Q: The target is the chaperone NapD from Telmatospirillum: MSPKGPTSVRIGKFVEEEHRRWRDEGANLCGVLVLADPDRAQGVGAALAAMPGIEVHRIEDDGRLIVTIEDTDEEWAGQILTRLPTVEGVLATSLVYHHCE

The starting nanobody, numbered sequentially rather than by an antibody scheme: QVQLVESGGGVVQAGGSLRLSCAASGSNFRILEMAWYRQAPGNVRRLVAAIIVGDGSTNYEDSVRGRFTISRDNAENTVSLQMNSLKPEDTAIYYCNVIYLYRGSRGLDLSWGQGTQVTVSS

A model of the two together, with the target as the first chain:
């Protein structure tokens, strides 16, 4: 899975649009597919799991990681999502699920 | 866990077409993304095409763009891959993959099919 192109634009627009709602409406949960080099995926998983709001559900042999992101006291899930590409070893991210209560 | 049943593989001459199908079954699940991957002998499994259920956006490997089309039927939890203008380089085992939720937000997981062979002869 590669989130290049249309997926990358979609995440940016998603974050802009939903940031306004978060301030007014409540808790967010995002399901995210993260692509990493396969030989670095375990280290990426550990780094992601250390970030507040992130839970790692699967790490696949092909370098895909399946994670969820929730709001924290300090920032909403969309802000956390935009920081995932900055984690060393992350090649791409794709938003596959969003729920707001 | 979601079970996947693939069909449609086979042998075809170069320039031909095949349509792969994958049906997802199980209880209390919601599919978030459906995809096809392929693995040629001696190579790693790589993405061919994916479709996100929520907004229908698709992603394709560059080498298949314009020749392959991924589509889904939400009523039957089925994803298909229409493969046109097939080349010998498309020969591989093709795997269906889904990312899904169980009931509740913390049941995010994935499943793989057993794979279906596609062989394109020149």
């Amino acid at each position: 899975m590669s989130p290049k192109g249309p997926t990358s634009v979609r995440i940016g627009k998603f974050v802009e649009e939903e940031h306004r709602r978060w301030r007014d409406e409540g808790a967010n949960l995002c399901g995210v597919l993260v692509l990493a080099d396969p030989d670095r995926a375990q280290g990426v998983g550990a780094a992601l799991a250390a970030m507040p709001g992130i839970e790692v559900h699967r790490i696949e042999d092909d370098g895909r990681l399946i994670v969820t992101i929730e709001d924290t006291d300090e920032e909403w899930a969309g802000q956390i999502l935009t920081r995932l590409p900055t984690v060393e070893g992350v090649l791409a991210t794709s938003l596959v699920y969003h729920h707001c209560e | 866990q979601v079970q996947l049943v693939e069909s449609g593989g086979g042998v075809v001459q170069a320039g031909g077409s095949l349509r792969l199908s994958c049906a997802a079954s199980g209880s209390n699940f919601r599919i978030l993304e459906m995809a096809w991957y392929r693995q040629a002998p001696g190579n790693v499994r790589r993405l061919v095409a994916a479709i996100i259920v929520g907004d229908g956006s698709t992603n394709y490997e560059d080498s298949v763009r314009g020749r392959f089309t991924i589509s889904r039927d939400n009523a039957e939890n089925t994803v298909s891959l229409q493969m046109n203008s097939l080349k010998p380089e498309d020969t591989a085992i093709y795997y269906c993959n889904v990312i899904y939720l169980y009931r509740g937000s913390r049941g995010l997981d994935l499943s793989w099919g057993q794979g279906t062979q596609v062989t394109v002869s020149s």

A: All structures and outcomes here are predicted, and none is measured.

Q: Would a mutant with G54R in CDR2 and L108M in CDR3 outcompete the starting nanobody?

A: Yes, it is predicted to win by far, and becomes the parent sequence. Glycine had no steady contact, whereas R54 lies against the target's L95, V96 and Y97. M108 keeps leucine's contacts with target I66 and T68 and adds G31. The pose shifts too, bringing binder R30 onto target Y97 and binder I52 onto target V96. Fuller coverage of these strands probably helps, though neither substitution can take sole credit.

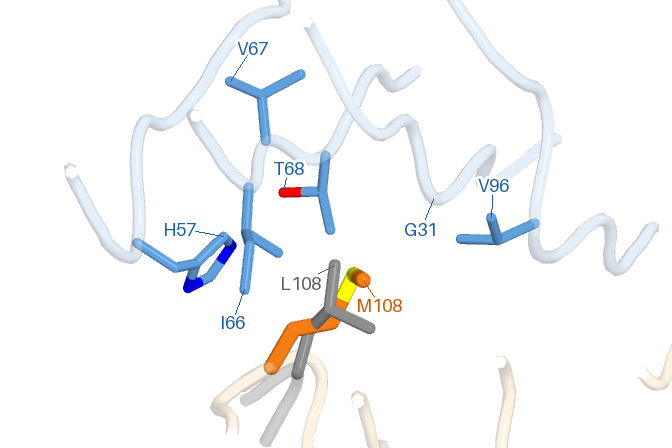
L108M near target G31, I66 and T68, with the old side chain gray, the new one orange and target residues blue. Only one of the repeated predictions is pictured each time, with dashes for its possible hydrogen bonds; the text follows the consensus of the predictions, so the two can differ.

Q: True or false: with R106K and G107T in CDR3, the binder no longer binds as well as the parent sequence.

A: False; it is predicted to bind better, and both are kept. Like arginine, K106 touches target L29 and forms a salt bridge with E70, while position 107 still only grazes target H57. New backbone hydrogen bonds, linking binder K106 and M108 to target H57 and binder R54 to target L95, may explain the gain.

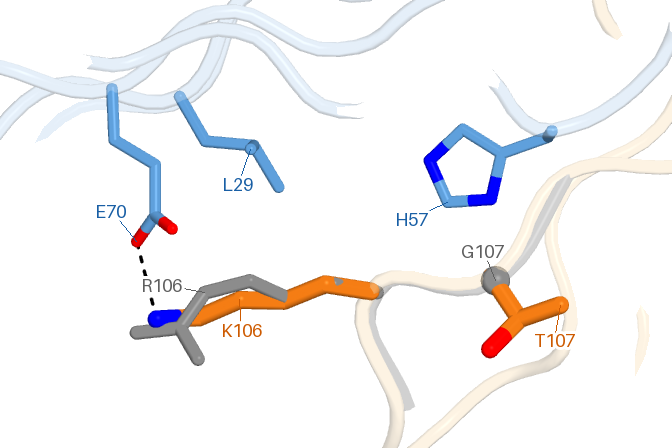
R106K and G107T beside target L29, H57 and E70.

Q: What happens to affinity when I99W is introduced into CDR3?

A: Predicted affinity falls sharply. Isoleucine nestles against the target's hydrophobic L33 and I66, where tryptophan is probably too bulky; the mutant has no reliable pose.

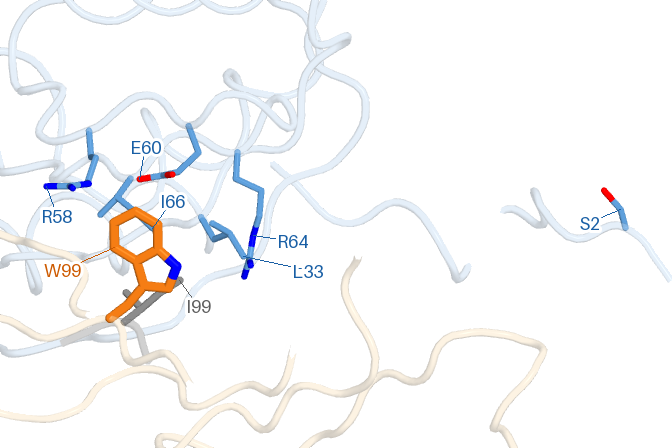
I99W near target L33 and I66.

Q: Would a mutant with R54K and I99T outcompete the parent sequence?

A: No, it is expected to lose badly. K54 gives up target Y97 and the hydrogen bond to L95, and the smaller, polar T99 keeps target I66 but loses L33. A new salt bridge between binder D55 and target R10 apparently cannot compensate.

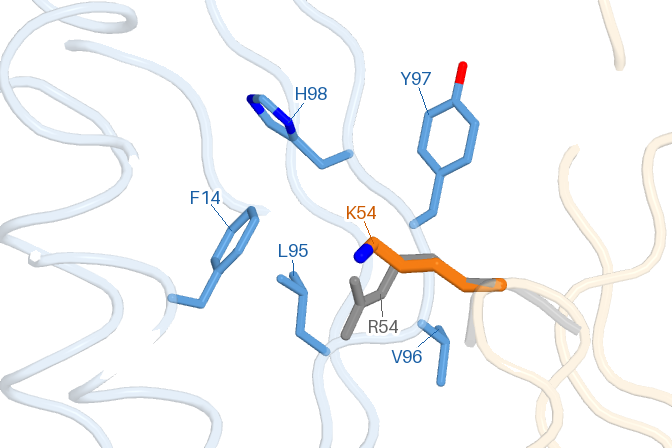
R54K beside target L95, V96 and Y97.

Q: True or false: I52E in CDR2 with N97R in CDR3 weakens binding.

A: True, the modelled binding is far weaker, with no dependable pose. Binder I52 rested on target V96, and binder N97 hydrogen-bonded to target R64. A charge against valine or an arginine facing arginine could each be responsible.

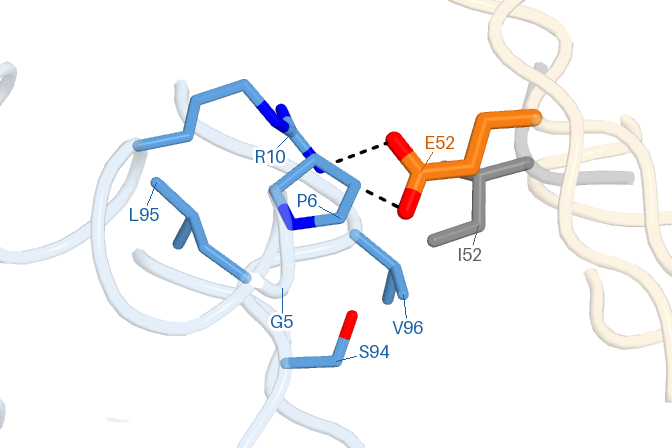
I52E near target S94, L95 and V96.

Q: What do L101F and M108A, both in CDR3, do to affinity?

A: Computed affinity drops steeply, and no clear pose emerges. Binder L101 touched target Y97, while M108 spanned target G31, H57, I66 and T68. Alanine could hardly fill that space, but the phenylalanine may also contribute.

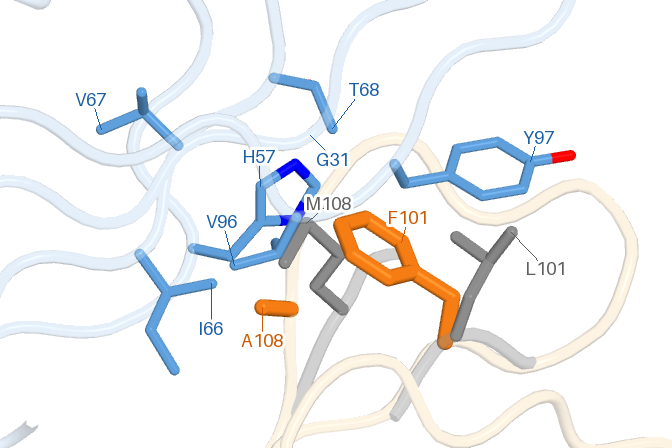
M108A and L101F laid onto the earlier pose, near target G31, I66, T68 and Y97.

Q: Would an R54T mutant outcompete the parent sequence?

A: No, it is predicted to fall far behind. Threonine only brushes target V96 and seems too short to replace arginine's packing along L95 to Y97 or its hydrogen bond.

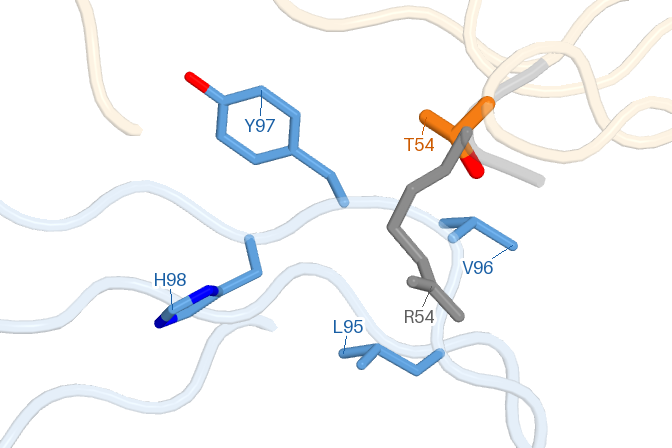
R54T beside target L95, V96 and Y97.

Q: True or false: R54K alone weakens binding.

A: True, it is expected to bind less well. Lysine keeps the charge and touches target L95 and V96, but loses Y97 and the hydrogen bond, so charge alone seems insufficient. The larger loss with R54K and I99T together suggests that T99 carried its own cost.

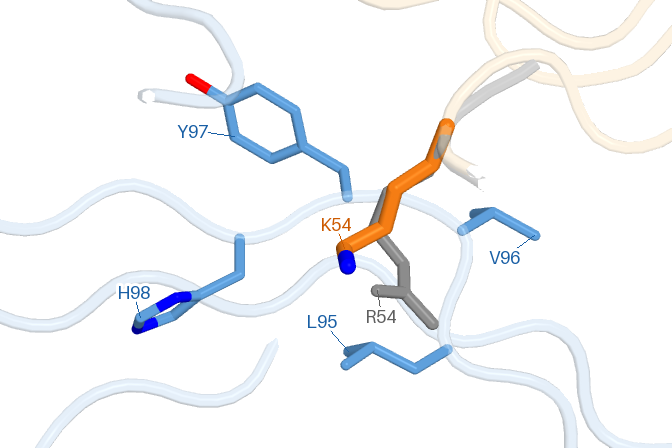
R54K near target L95 to H98, with the old binder laid onto the new pose.

Q: What happens to affinity with I52N and K106W?

A: Predicted affinity falls. N52 trades packing on target V96 for hydrogen bonds to S94 and the L95 backbone. W106 keeps target L29 and reaches Y97 and H99, but loses its links to E70 and H57. The new contacts apparently do not repay the old.

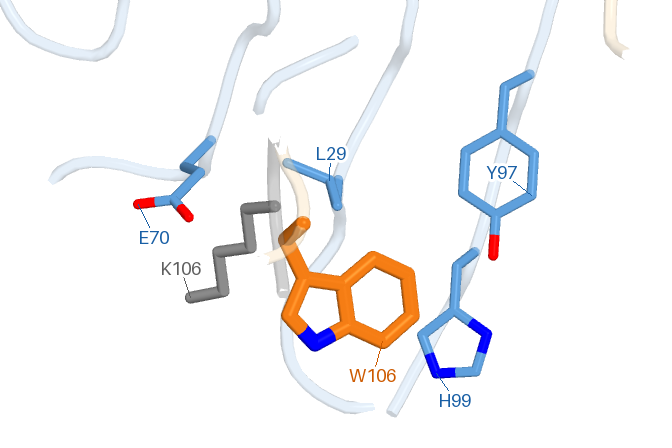
K106W among target L29, E70, Y97 and H99.

Q: Would a mutant with N59D in CDR2 and L101A outcompete the parent sequence?

A: No, it is predicted to lose heavily, without a convincing pose. Binder N59 only skimmed target K4, so removing leucine's contact with target Y97 is the likelier cause, though this is not isolated.

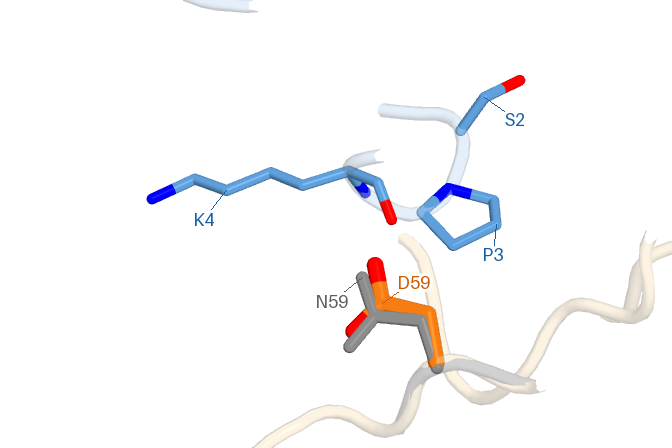
N59D laid onto the earlier pose, near target S2, P3 and K4.

Q: True or false: R54P weakens binding.

A: True, and the predicted loss is large. Proline scarcely reaches target V96, and binder I52 loses its hold on that residue too. The short, rigid ring may also distort CDR2.

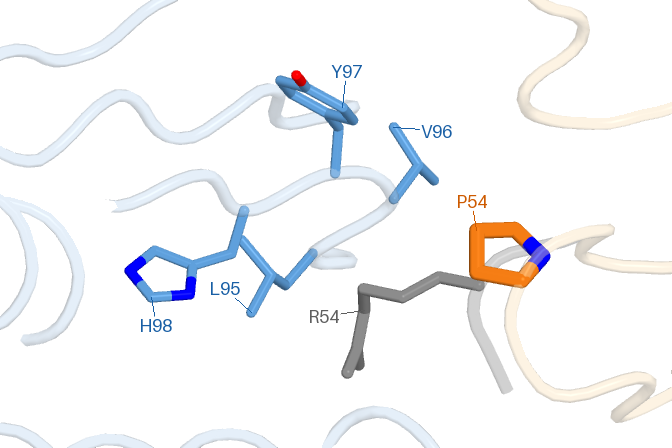
R54P beside target L95, V96 and Y97.

Q: How does affinity respond to R30L in CDR1 with S57K in CDR2?

A: Computed affinity holds about steady, so the parent sequence stays. L30 leans on target Y97 as arginine did, and K57 loses only serine's faint contact with target P6. Binder K106 also lets go of target E70 and H57, suggesting those links are dispensable.

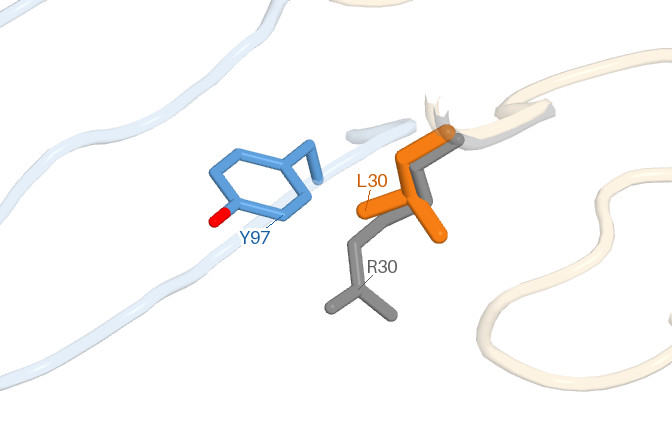
R30L beside target Y97.

Q: Would an L101M mutant outcompete the parent sequence?

A: Yes, it is expected to win, and becomes the new parent sequence. Methionine keeps target Y97 and also reaches L29, probably because its chain is longer and more flexible. That apparently outweighs binder K106 losing its hydrogen bond to target H57 and its packing on E70.

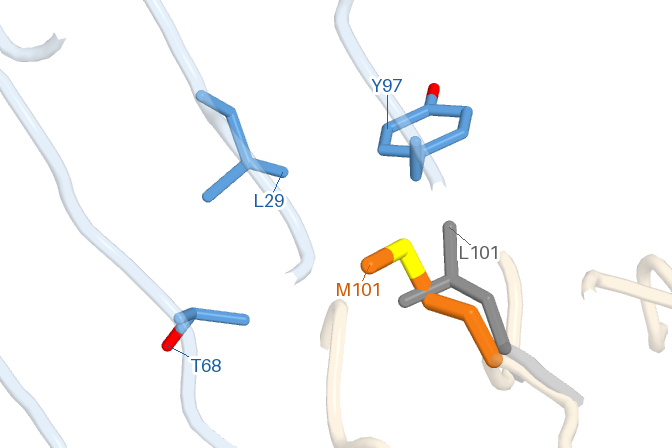
L101M near target L29, T68 and Y97.

Q: True or false: L32W in CDR1 with D109W in CDR3 weakens binding.

A: True, it is predicted to bind far less well, and the pose is uncertain. Binder L32 fitted against target V96 and Y97, where tryptophan may be too large, and W109 cannot make aspartate's salt bridge to target R58.

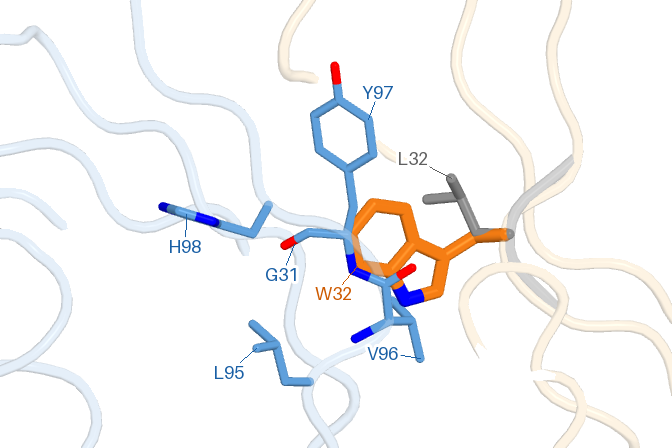
L32W laid onto the earlier pose, near target V96 and Y97.

Q: What happens to affinity with M101F?

A: Modelled affinity plunges. Phenylalanine touches the same target residues, L29 and Y97, so the contacts do not explain it. A rigid ring may fit less comfortably than leucine or methionine.

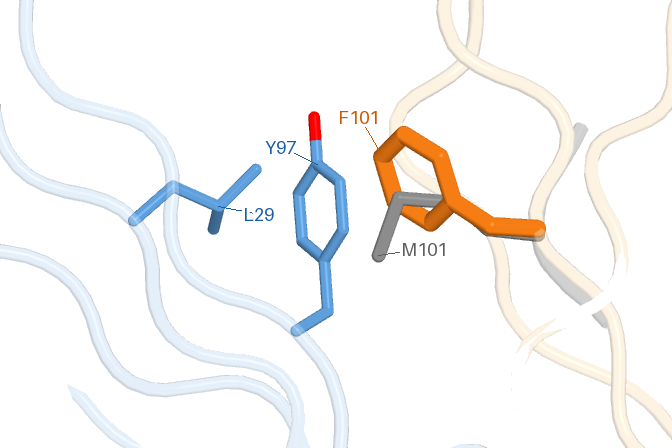
M101F near target L29 and Y97, with the old binder laid onto the new pose.

Q: Would a mutant with R54M and K106N outcompete the parent sequence?

A: Probably not; they are predicted to be evenly matched, and neither substitution is kept. M54 loses the hydrogen bond but still covers target L95, V96 and Y97, while N106 retains target L29. Considering lysine, threonine and proline too, packing that extends to Y97 seems more important at 54 than charge.

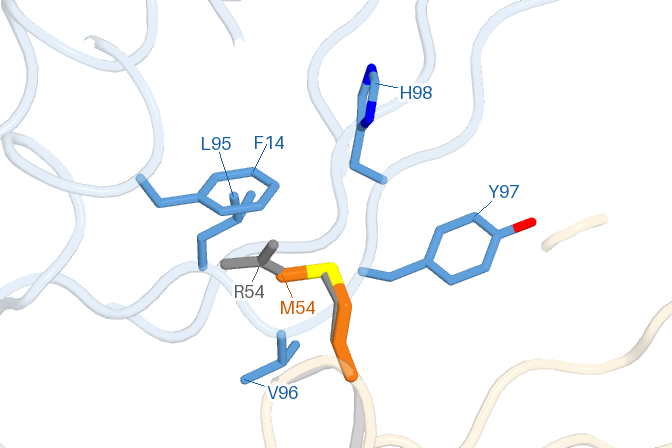
R54M near target L95 to H98, with the old binder laid onto the new pose.

Q: True or false: I99Y with T107N weakens binding.

A: True, expected binding is much weaker, with no trustworthy pose. Binder T107 hardly met target H57, so suspicion falls on tyrosine crowding target L33 and I66, as tryptophan may have.

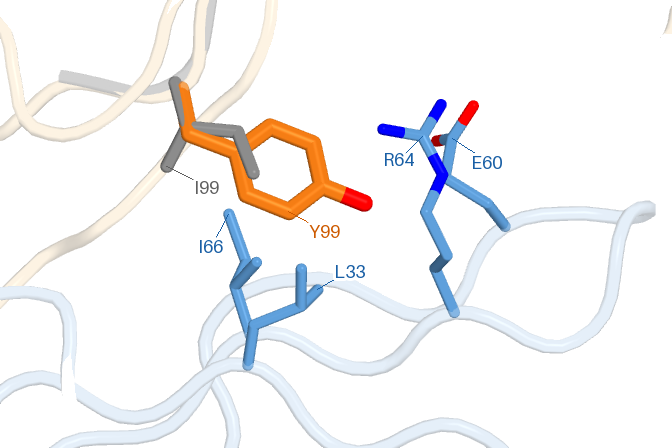
I99Y laid onto the earlier pose, near target L33 and I66.

Q: What happens to affinity with L32R and the CDR3 substitution L110I?

A: Predicted affinity falls a long way. R32 still touches target V96 and Y97, and I110 adds target I66 to R58 and E60. However, binder R30 loses target Y97 and binder M101 loses target L29. A charge in that hydrophobic cluster may unsettle it, though I110 could share the blame.

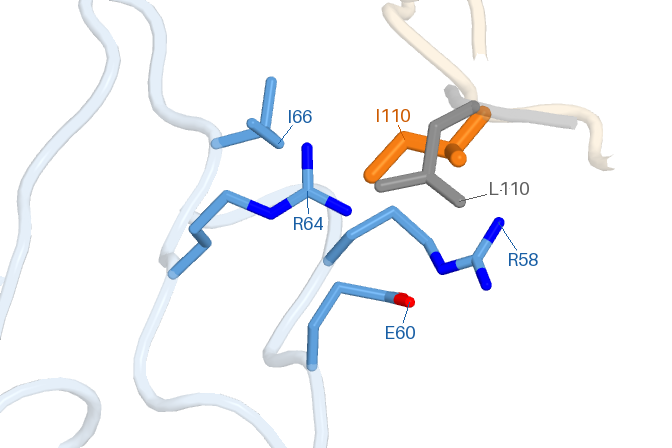
L110I among target R58, E60, R64 and I66.

Q: Would a mutant with M108Y and L110Q outcompete the parent sequence?

A: No, it is predicted to do far worse, and finds no credible pose. Tyrosine may overfill methionine's place over target G31, I66 and T68, while glutamine replaces the nonpolar surface that lay along target R58 and E60.

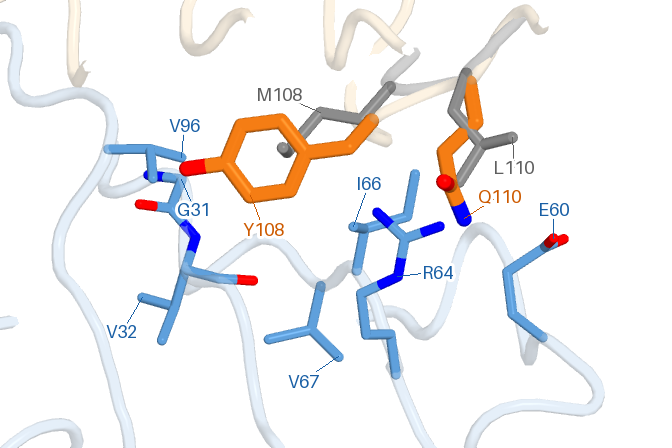
M108Y and L110Q laid onto the earlier pose, near target G31, E60 and I66.

Q: Which design is best overall?

A: The one carrying G54R, L101M, R106K, G107T and L108M, which has a confidently modelled interface and is predicted to bind far better than the start: QVQLVESGGGVVQAGGSLRLSCAASGSNFRILEMAWYRQAPGNVRRLVAAIIVRDGSTNYEDSVRGRFTISRDNAENTVSLQMNSLKPEDTAIYYCNVIYMYRGSKTMDLSWGQGTQVTVSS

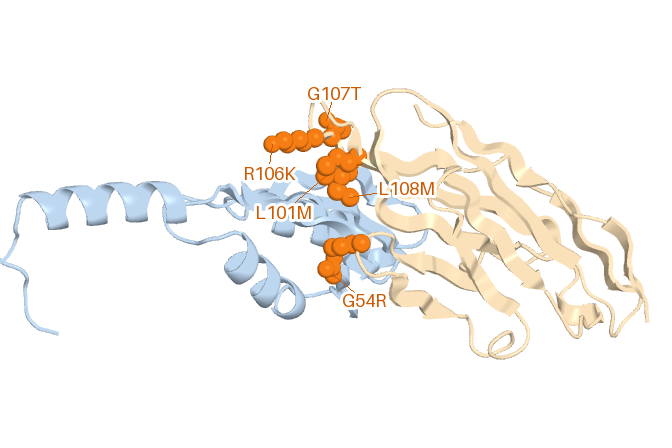
The final complex, with the target pale blue, the binder pale orange and side chains that differ from the start as orange spheres.

Q: What does this target want from a binder?

A: The predictions favor closely fitted, mostly aliphatic packing across its strands. Along target L95 to Y97, they favor a long side chain at binder 54, arginine or possibly methionine, supported by L32 and I52. In CDR3, they favor I99 on target L33 and I66, M101 between target L29 and Y97, and M108 over target G31, I66 and T68.

The best model also has binder Y37 and N97 hydrogen-bonding to target R64, binder D109 pairing with target R58, and binder L110 against target R58 and E60, though none is tested alone. Binder positions 30, 57 and 106 look more tolerant.

The predictions argue against aromatic rings at 99 and 101 and against short residues or lysine at 54. From paired substitutions only, they also discourage charges at 32 and 52, and a much smaller or bulkier residue at 108.